The starting design is an antibody Fv directed at an RNA-binding protein from a Planctomycetota bacterium.

Target: MAGSNEISRRDGLTLAQAVKAAGLAETGGQGKFIIREGQIRVNGVPETKPGAQLKVGDRIAMDGEPEWIVTE

Starting design: VH: QVQLVESGGGVVQPGRSLRLSCAASGFTFDDYQMHWVRQTPDRGLEWVAIIGPDDIAKFYADSVKGRFTISRDNYKNTLYLQMNSLRAEDTAVYFCARREYSPGRPGIVLYWGQGTLVTVSS VL: DIQMTQSPSTLSASVGDRVTITCRASQSVDNQLAWYQQKPGKAPKLLIYKASTLETGVPSRFSGSGSGTEFTLTISGLQPDDFVTYYCLQTKSSRTFGQGTKVEIK

Predicted complex (target, then binder):
Amino acid sequence: MAGSNEISRRDGLTLAQAVKAAGLAETGGQGKFIIREGQIRVNGVPETKPGAQLKVGDRIAMDGEPEWIVTE
Amino acid sequence: QVQLVESGGGVVQPGRSLRLSCAASGFTFDDYQMHWVRQTPDRGLEWVAIIGPDDIAKFYADSVKGRFTISRDNYKNTLYLQMNSLRAEDTAVYFCARREYSPGRPGIVLYWGQGTLVTVSS
Amino acid sequence: DIQMTQSPSTLSASVGDRVTITCRASQSVDNQLAWYQQKPGKAPKLLIYKASTLETGVPSRFSGSGSGTEFTLTISGLQPDDFVTYYCLQTKSSRTFGQGTKVEIK
């Protein structure tokens, strides 16, 4: 599937917030759980901290999803 | 139970616009990532657009980017696809689908609408 | 992107037959492969996920196997309702359907 994927950034965007915004989990609790399990990669590397701060250009990946890119 | 009902398909000339709607019921609509998937006999099934539970995370296939806009109205439990500058290759049955969140089913869509036919021809 | 190739494109068979449909991925998808059935005029229906796990309510005559790049759907004892189209779906990297296999009555 070729395409472009964007998550619009706002001040203080955390990985947990991005996971919720992209709909990668049904609930916030599930979102934090899948992050802590290492199911989410940021720039190709598993990130396990739900509170990790994201910046413009960061790439968020999960199996079964297109790669999501943080934008302005 | 979960229901997804598409509408808005029809026959249009190239260069024209259509707006598709998908009415959702039987679940908490604003908790779910929602999808448009289209099907043709020669290209099969392909993802067109995906939107997160609100409207800050959106995906578009390269073939439609800049021409199609996915959106949702969480008060009306309705998903939309605005299709501008339509081309013959956009002719397809368009399905609305809901992302599945069950453990062990990454990337699976389980619930689909019946589809709505869009025909783009002179 | 991962390309999915199904074979055969069309398969002729009789009620009661055992048939096998193959799906090949251009790179490993581990076990992240699903099978869907689609009847004319209907949306795809999930049969199998994680290569071999049967979806709730799907008859046991359907089975799946494989991992990595090669996967099979086997239907043991074809029924009249089974003469429809089948698709594989990989979900390792985004989502990609195979082009489909139509099972026709001989």

All structures are model-generated, and the effects on binding are predicted from them, not measured. Numbering is sequential along each chain, and binder residues are marked heavy-chain or light-chain.

Heavy-chain CDR-H2 and the adjoining framework lie along the target's N-terminal strand, pairing backbones at Ser4, Glu6 and Ser8. Heavy-chain Tyr101 covers the target loop from Gly23 to Glu26, while heavy-chain Arg99 and light-chain Arg95 form salt bridges to target Glu65.

We begin with heavy-chain I50V, D54K and R99E. Ile50 packs against target Pro66 and Trp68, Asp54 grazes Ala21, and Arg99 contacts Leu24 as well as Glu65. The variant is predicted to destabilize the complex severely, and no reliable pose emerges. Placing an acid opposite target Glu65 is a plausible cause, though the substitutions are not separated.

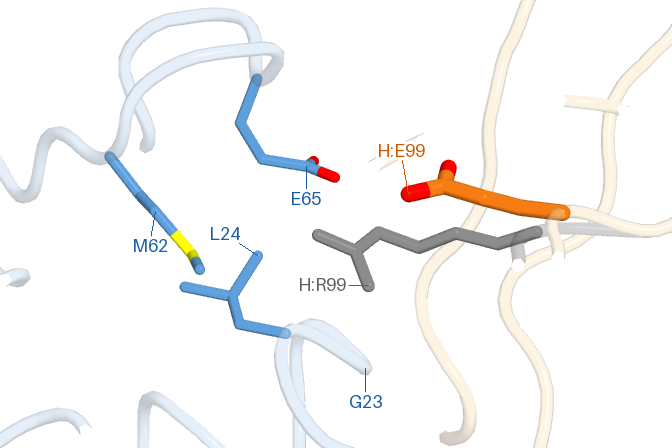
Heavy-chain R99E, laid onto the earlier pose near target Leu24 and Glu65, with the old side chain gray, the new one orange and the target blue. The close-ups each come from a single predicted structure, whose polar contacts are dashed; only those that persist from model to model count as bonds in the text.

Heavy-chain R105G removes a CDR-H3 side chain that has no stable target contact. It is predicted to be neutral. The glycine makes no contact either, and the starting design remains the running best.

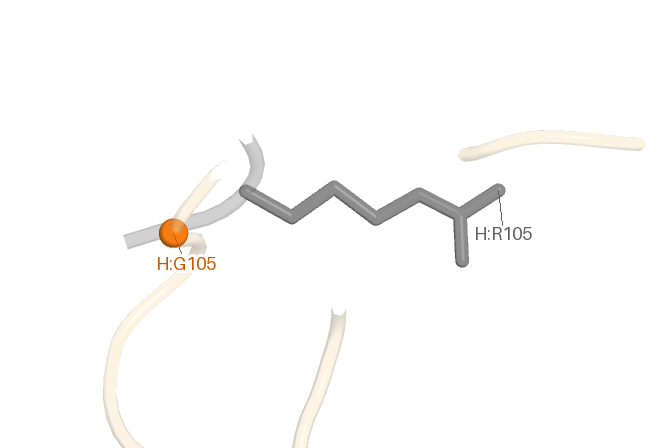
Heavy-chain R105G, with no target residue close enough to draw.

The next variant combines heavy-chain D54E with light-chain Q32N and S94Q. Beforehand, Asp54 grazes target Ala21, Gln32 rests on Asp63, and Ser94 brushes Met1 and the Gly64–Pro66 loop. The combination is computed to be favorable and becomes the running best. Heavy-chain Glu54 now packs on target Ala21, light-chain Gln94 hydrogen-bonds to the Gly3 backbone, and light-chain Asn32 keeps only a faint contact. Longer reach at positions 54 and 94 may explain the gain, but the credit belongs to the set.

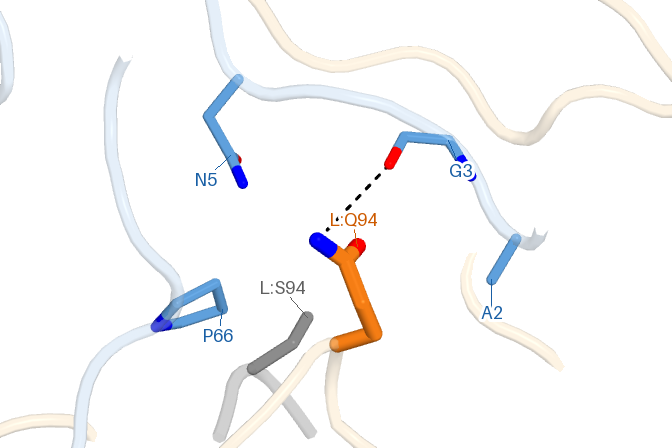
Light-chain S94Q near target Ala2, Gly3, Asn5 and Pro66, with the old binder laid onto the new pose.

Heavy-chain P53T replaces a proline lying against target Gly23. This substitution is predicted to stabilize the complex and is carried forward. Thr53 hydrogen-bonds to the backbone of target Lys20 and makes a main-chain bond with Ala21. Threonine offers both a hydroxyl and the backbone NH that proline lacks, which probably suits the exposed carbonyls at the end of this target helix.

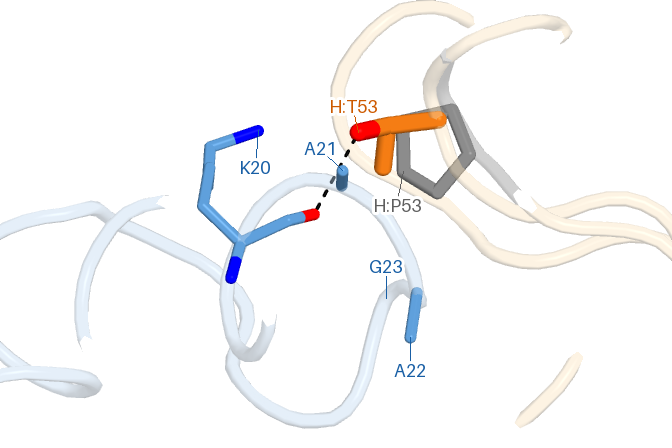
Heavy-chain P53T beside target Lys20, Ala21, Ala22 and Gly23.

Heavy-chain P103F alters a residue with no lasting hold on the target. The prediction is neutral, so the proline stays. The aromatic ring finds no partner, and hydrophobic bulk presumably needs a surface to bury.

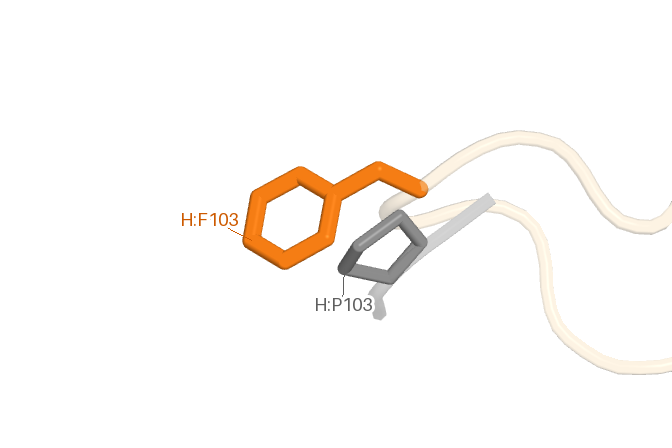
Heavy-chain P103F, with no target residue within drawing range.

Light-chain T91S trims a residue whose backbone bonds to that of target Glu65. It too is predicted to be neutral and is not kept. Serine bonds to the target Gly64 backbone instead, apparently an even trade.

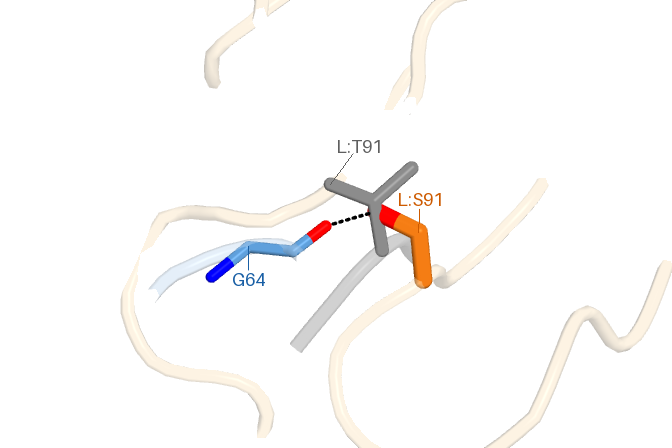
Light-chain T91S next to target Gly64.

Now consider heavy-chain F59P with light-chain S93G and R95H. Phe59 covers target Gly3 through Asn5, Ser93 skims Pro66, and Arg95 pairs with Glu65 and leans on Pro66. The variant is predicted to be strongly deleterious. Heavy-chain Pro59 contacts target Asn5 and Trp68, light-chain His95 forms no salt bridge, and backbone bonds to target Ala2 and Glu6 disappear. Proline may distort the strand pairing, with the lost charge adding to the cost.

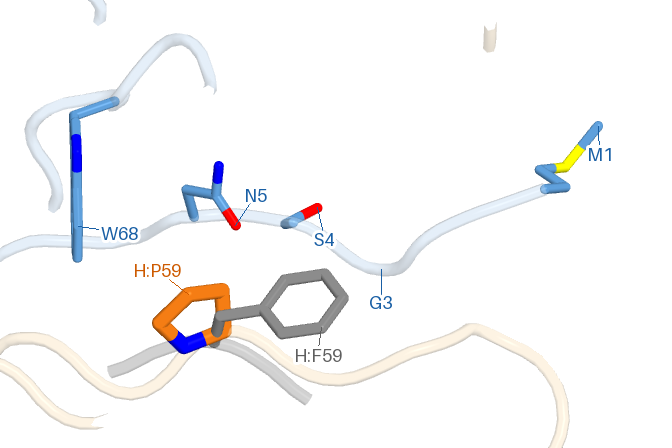
Heavy-chain F59P among target Gly3, Ser4, Asn5 and Trp68.

Heavy-chain A57N and F59T come with light-chain N32V. Ala57 nestles against target Ala22 and Trp68, Phe59 lies on the N-terminal strand, and Asn32 barely reaches Gly64. The result is computed to be highly unfavorable. Without a trustworthy pose, we can only suspect that asparagine is too large and polar for the alanine's niche, or that threonine cannot replace the ring.

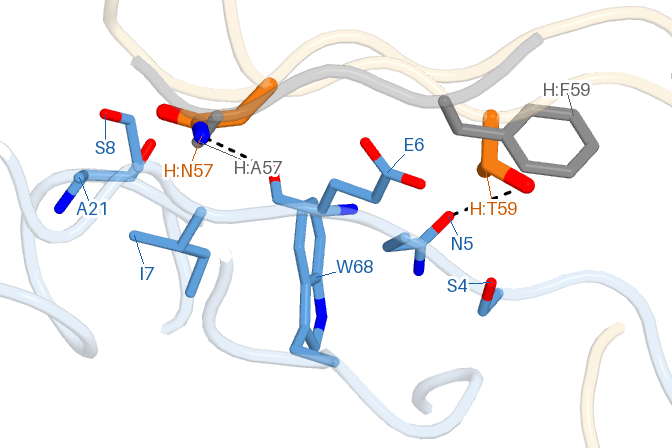
Heavy-chain A57N and F59T near target Ser4 through Ser8, Ala21 and Trp68.

Heavy-chain Y101K exchanges the ring that spans target Gly23 to Glu26 and bonds to the Gly23 backbone. Little change in stability is predicted, and tyrosine is retained. Lysine packs on target Glu26 and bonds to its backbone, which may offset the smaller footprint.

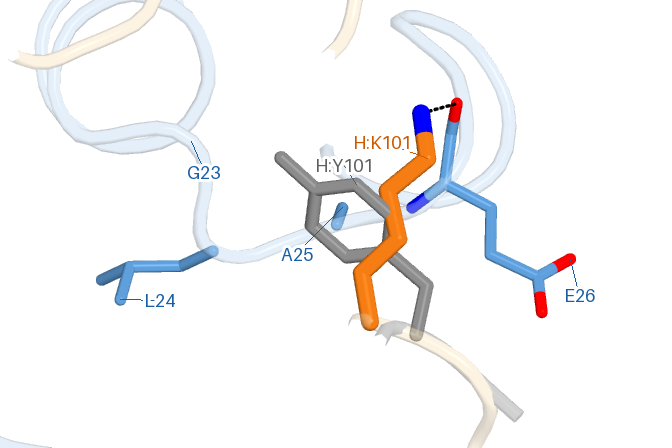
Heavy-chain Y101K along target Gly23, Leu24, Ala25 and Glu26.

Another variant joins heavy-chain K58R and G107R to light-chain S93D. Lys58 and Gly107 use their backbones to bond to target Glu6 and Glu65, respectively, while Ser93 skims Pro66. It is predicted to destabilize the complex. Heavy-chain Arg58 preserves its bond, but the other new residues make no steady contact, and light-chain Arg95 loses its salt bridge. A disturbed fit around target Glu65 is one likely explanation.

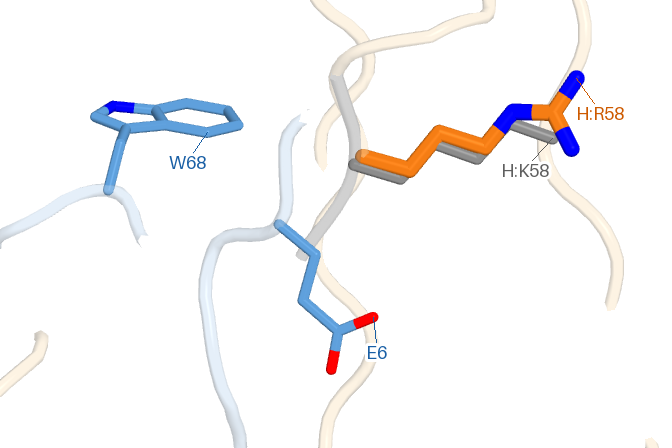
Heavy-chain K58R near target Glu6 and Trp68.

Heavy-chain T53Q, K58N and F59N all fall in CDR-H2, where the old residues engage target Lys20 and Ala21, Glu6, and Gly3 through Asn5, respectively. Together they are predicted to be markedly deleterious. Gln53 adds bonds to the target Ala25 and Glu26 backbone, Asn58 keeps the pairing, and Asn59 bonds to target Asn5. However, heavy-chain Asp62 releases target Ala2, and heavy-chain Asp31 gives up a salt bridge with target Lys20 and sits near the like charge of Glu26. New hydrogen bonds seem not to repay these changes.

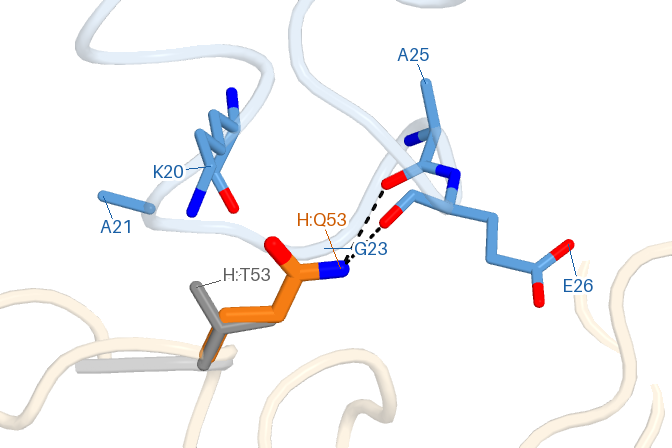
Heavy-chain T53Q among target Lys20, Ala21, Gly23, Ala25 and Glu26.

Take heavy-chain D30Y and I56L with light-chain T91E. Asp30 has no steady partner, Ile56 packs on target Ile7, Arg10 and Ala21 while pairing with Ser8, and Thr91 bonds to the Glu65 backbone. This set is computed to be unfavorable. Heavy-chain Leu56 loses the Arg10 contact, and neither other new residue engages the target. Poorer packing, or an added acid near target Glu65, could be responsible.

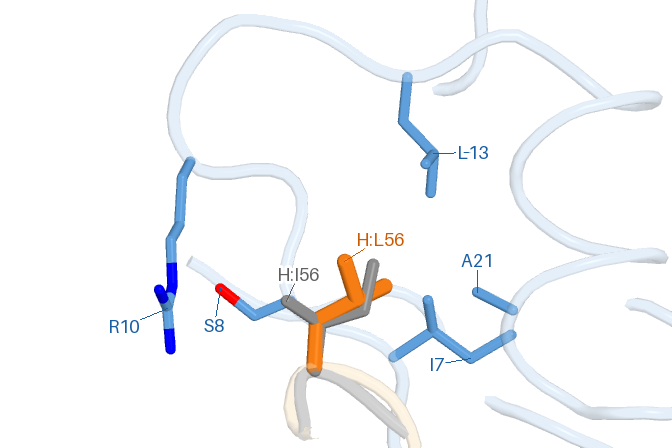
Heavy-chain I56L near target Ile7, Ser8, Arg10, Leu13 and Ala21.

Heavy-chain F59Q, Y101K and G107N change residues that contact the target's N-terminal strand, Gly23–Glu26 loop and Glu65, respectively. The net effect is predicted to be neutral, leaving the running best unchanged. Gln59 packs on target Ser4 and Asn5 and bonds to the Gly3 backbone, Lys101 again engages Glu26, and Asn107 meets Pro66. Glutamine may be long enough to stand in for the ring.

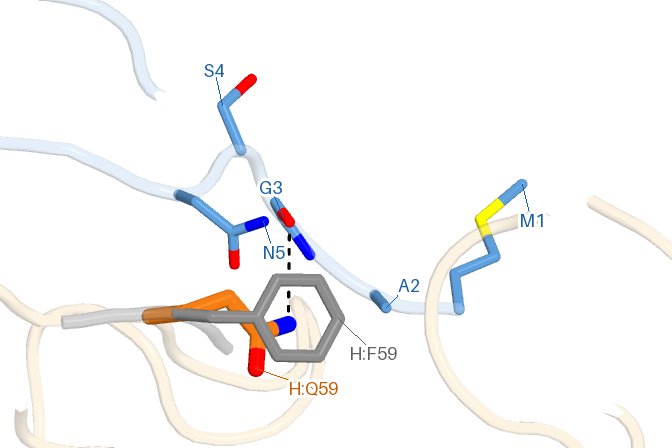
Heavy-chain F59Q along target Met1 through Asn5.

Heavy-chain D31N and S102G are paired with light-chain T91S. Asp31 holds the salt bridge to target Lys20, Ser102 has no stable contact, and Thr91 bonds to the Glu65 backbone. The variant is predicted to be beneficial and becomes the running best. Heavy-chain Asn31 only brushes target Lys20 and Glu26, heavy-chain Gly102 makes no contact, and light-chain Ser91 grazes Gly64, so the contacts do not explain the gain. Since T91S alone is neutral, less repulsion from target Glu26 or a freer CDR-H3 may matter.

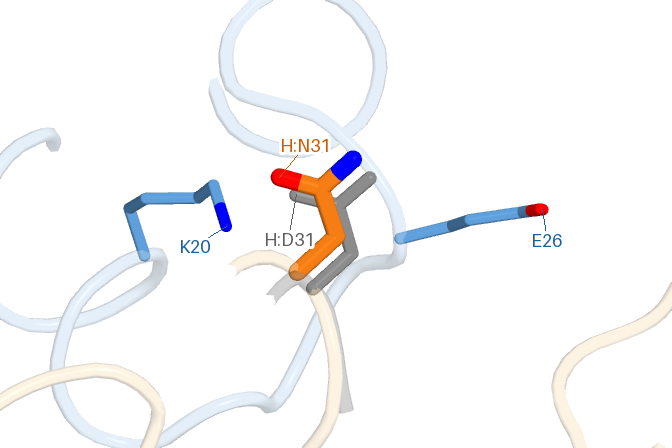
Heavy-chain D31N near target Lys20 and Glu26.

In heavy-chain Q33L, E54D and D55Y, the old Gln33 bonds to the target Ala22 backbone, Glu54 rests on Ala21, and Asp55 has no steady partner. A large destabilization is predicted. Leu33 packs on target Ala22 and Gly23, Asp54 gains a salt bridge to Arg10, and Tyr55 stays unengaged. Heavy-chain Tyr101 also loses its bond to target Gly23, so covering backbone polar groups without satisfying them may be the cost.

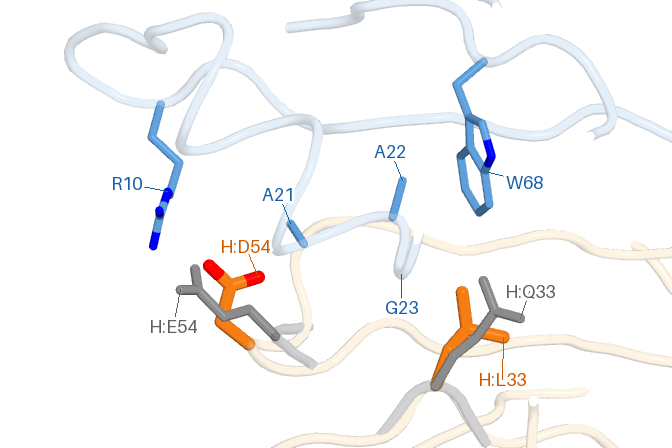
Heavy-chain Q33L and E54D near target Arg10, Ala21, Ala22, Gly23 and Trp68.

Light-chain S91I enlarges a residue that just reaches target Gly64. It is predicted to be neutral, and serine stays. Isoleucine packs on that glycine, but the contact appears to be worth little.

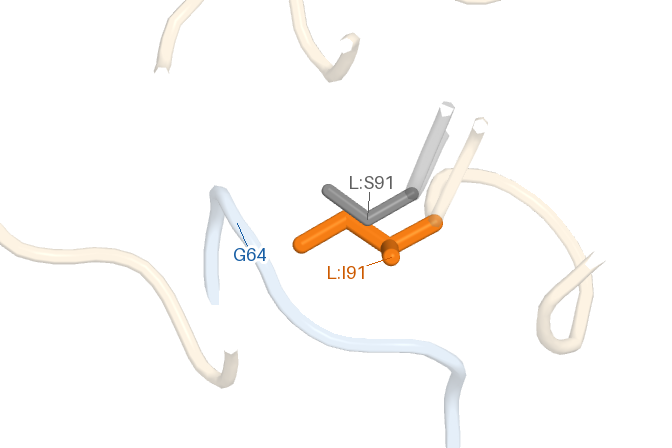
Light-chain S91I beside target Gly64.

Heavy-chain K58L, F59T and Y101R replace residues that pair with target Glu6, cover Gly3 through Asn5, and lie across the Gly23–Glu26 loop, respectively. The variant is computed to be very unfavorable. Leu58 keeps the backbone bond and Thr59 bonds to target Asn5, but Arg101 scarcely reaches the loop, and heavy-chain Asp62 lets go of target Ala2. Weakening both patches at once is the likely problem.

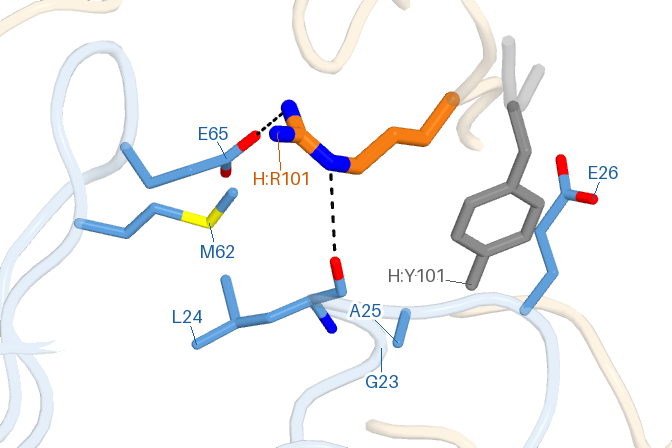
Heavy-chain Y101R near target Gly23 through Glu26 and Glu65.

The best design overall carries heavy-chain D31N, P53T, D54E and S102G with light-chain Q32N, T91S and S94Q. It is predicted to form a much more stable complex than the start, with a confidently modelled interface.

Final design: VH: QVQLVESGGGVVQPGRSLRLSCAASGFTFDNYQMHWVRQTPDRGLEWVAIIGTEDIAKFYADSVKGRFTISRDNYKNTLYLQMNSLRAEDTAVYFCARREYGPGRPGIVLYWGQGTLVTVSS VL: DIQMTQSPSTLSASVGDRVTITCRASQSVDNNLAWYQQKPGKAPKLLIYKASTLETGVPSRFSGSGSGTEFTLTISGLQPDDFVTYYCLQSKSQRTFGQGTKVEIK

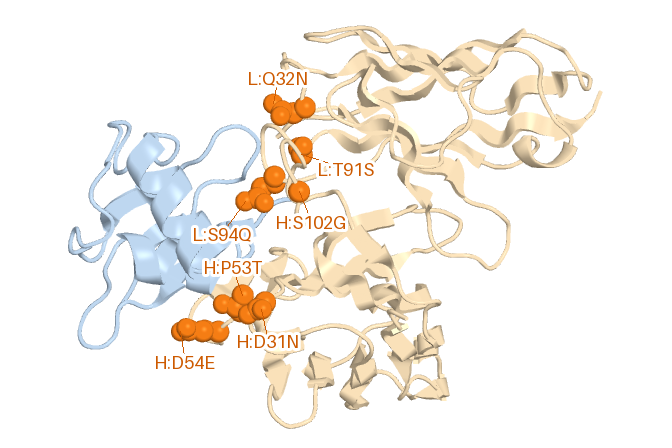
The whole final complex, with the target pale blue, the binder pale orange and side chains that differ from the start as orange spheres.

For this target, the predictions favor a CDR-H2 that pairs with the N-terminal strand, using heavy-chain Ile56 for packing, a small Ala57, Lys58, and Phe59 or possibly glutamine. At the target's Lys20–Gly23 turn they favor hydrogen-bond donors: heavy-chain Thr53, the only substitution beneficial by itself, and Gln33. Heavy-chain position 101 accepts tyrosine or lysine. Basic heavy-chain Arg99 and light-chain Arg95 suit the Glu65–Pro66 loop, and light-chain Gln94 reaches target Gly3. Heavy-chain positions 103 and 105 and light-chain position 91 offer little gain from the single substitutions tried.

The predictions argue against acids facing target Glu65, leucine at heavy-chain position 33, and proline or short polar residues at heavy-chain position 59, although each of these warnings rests on combined substitutions.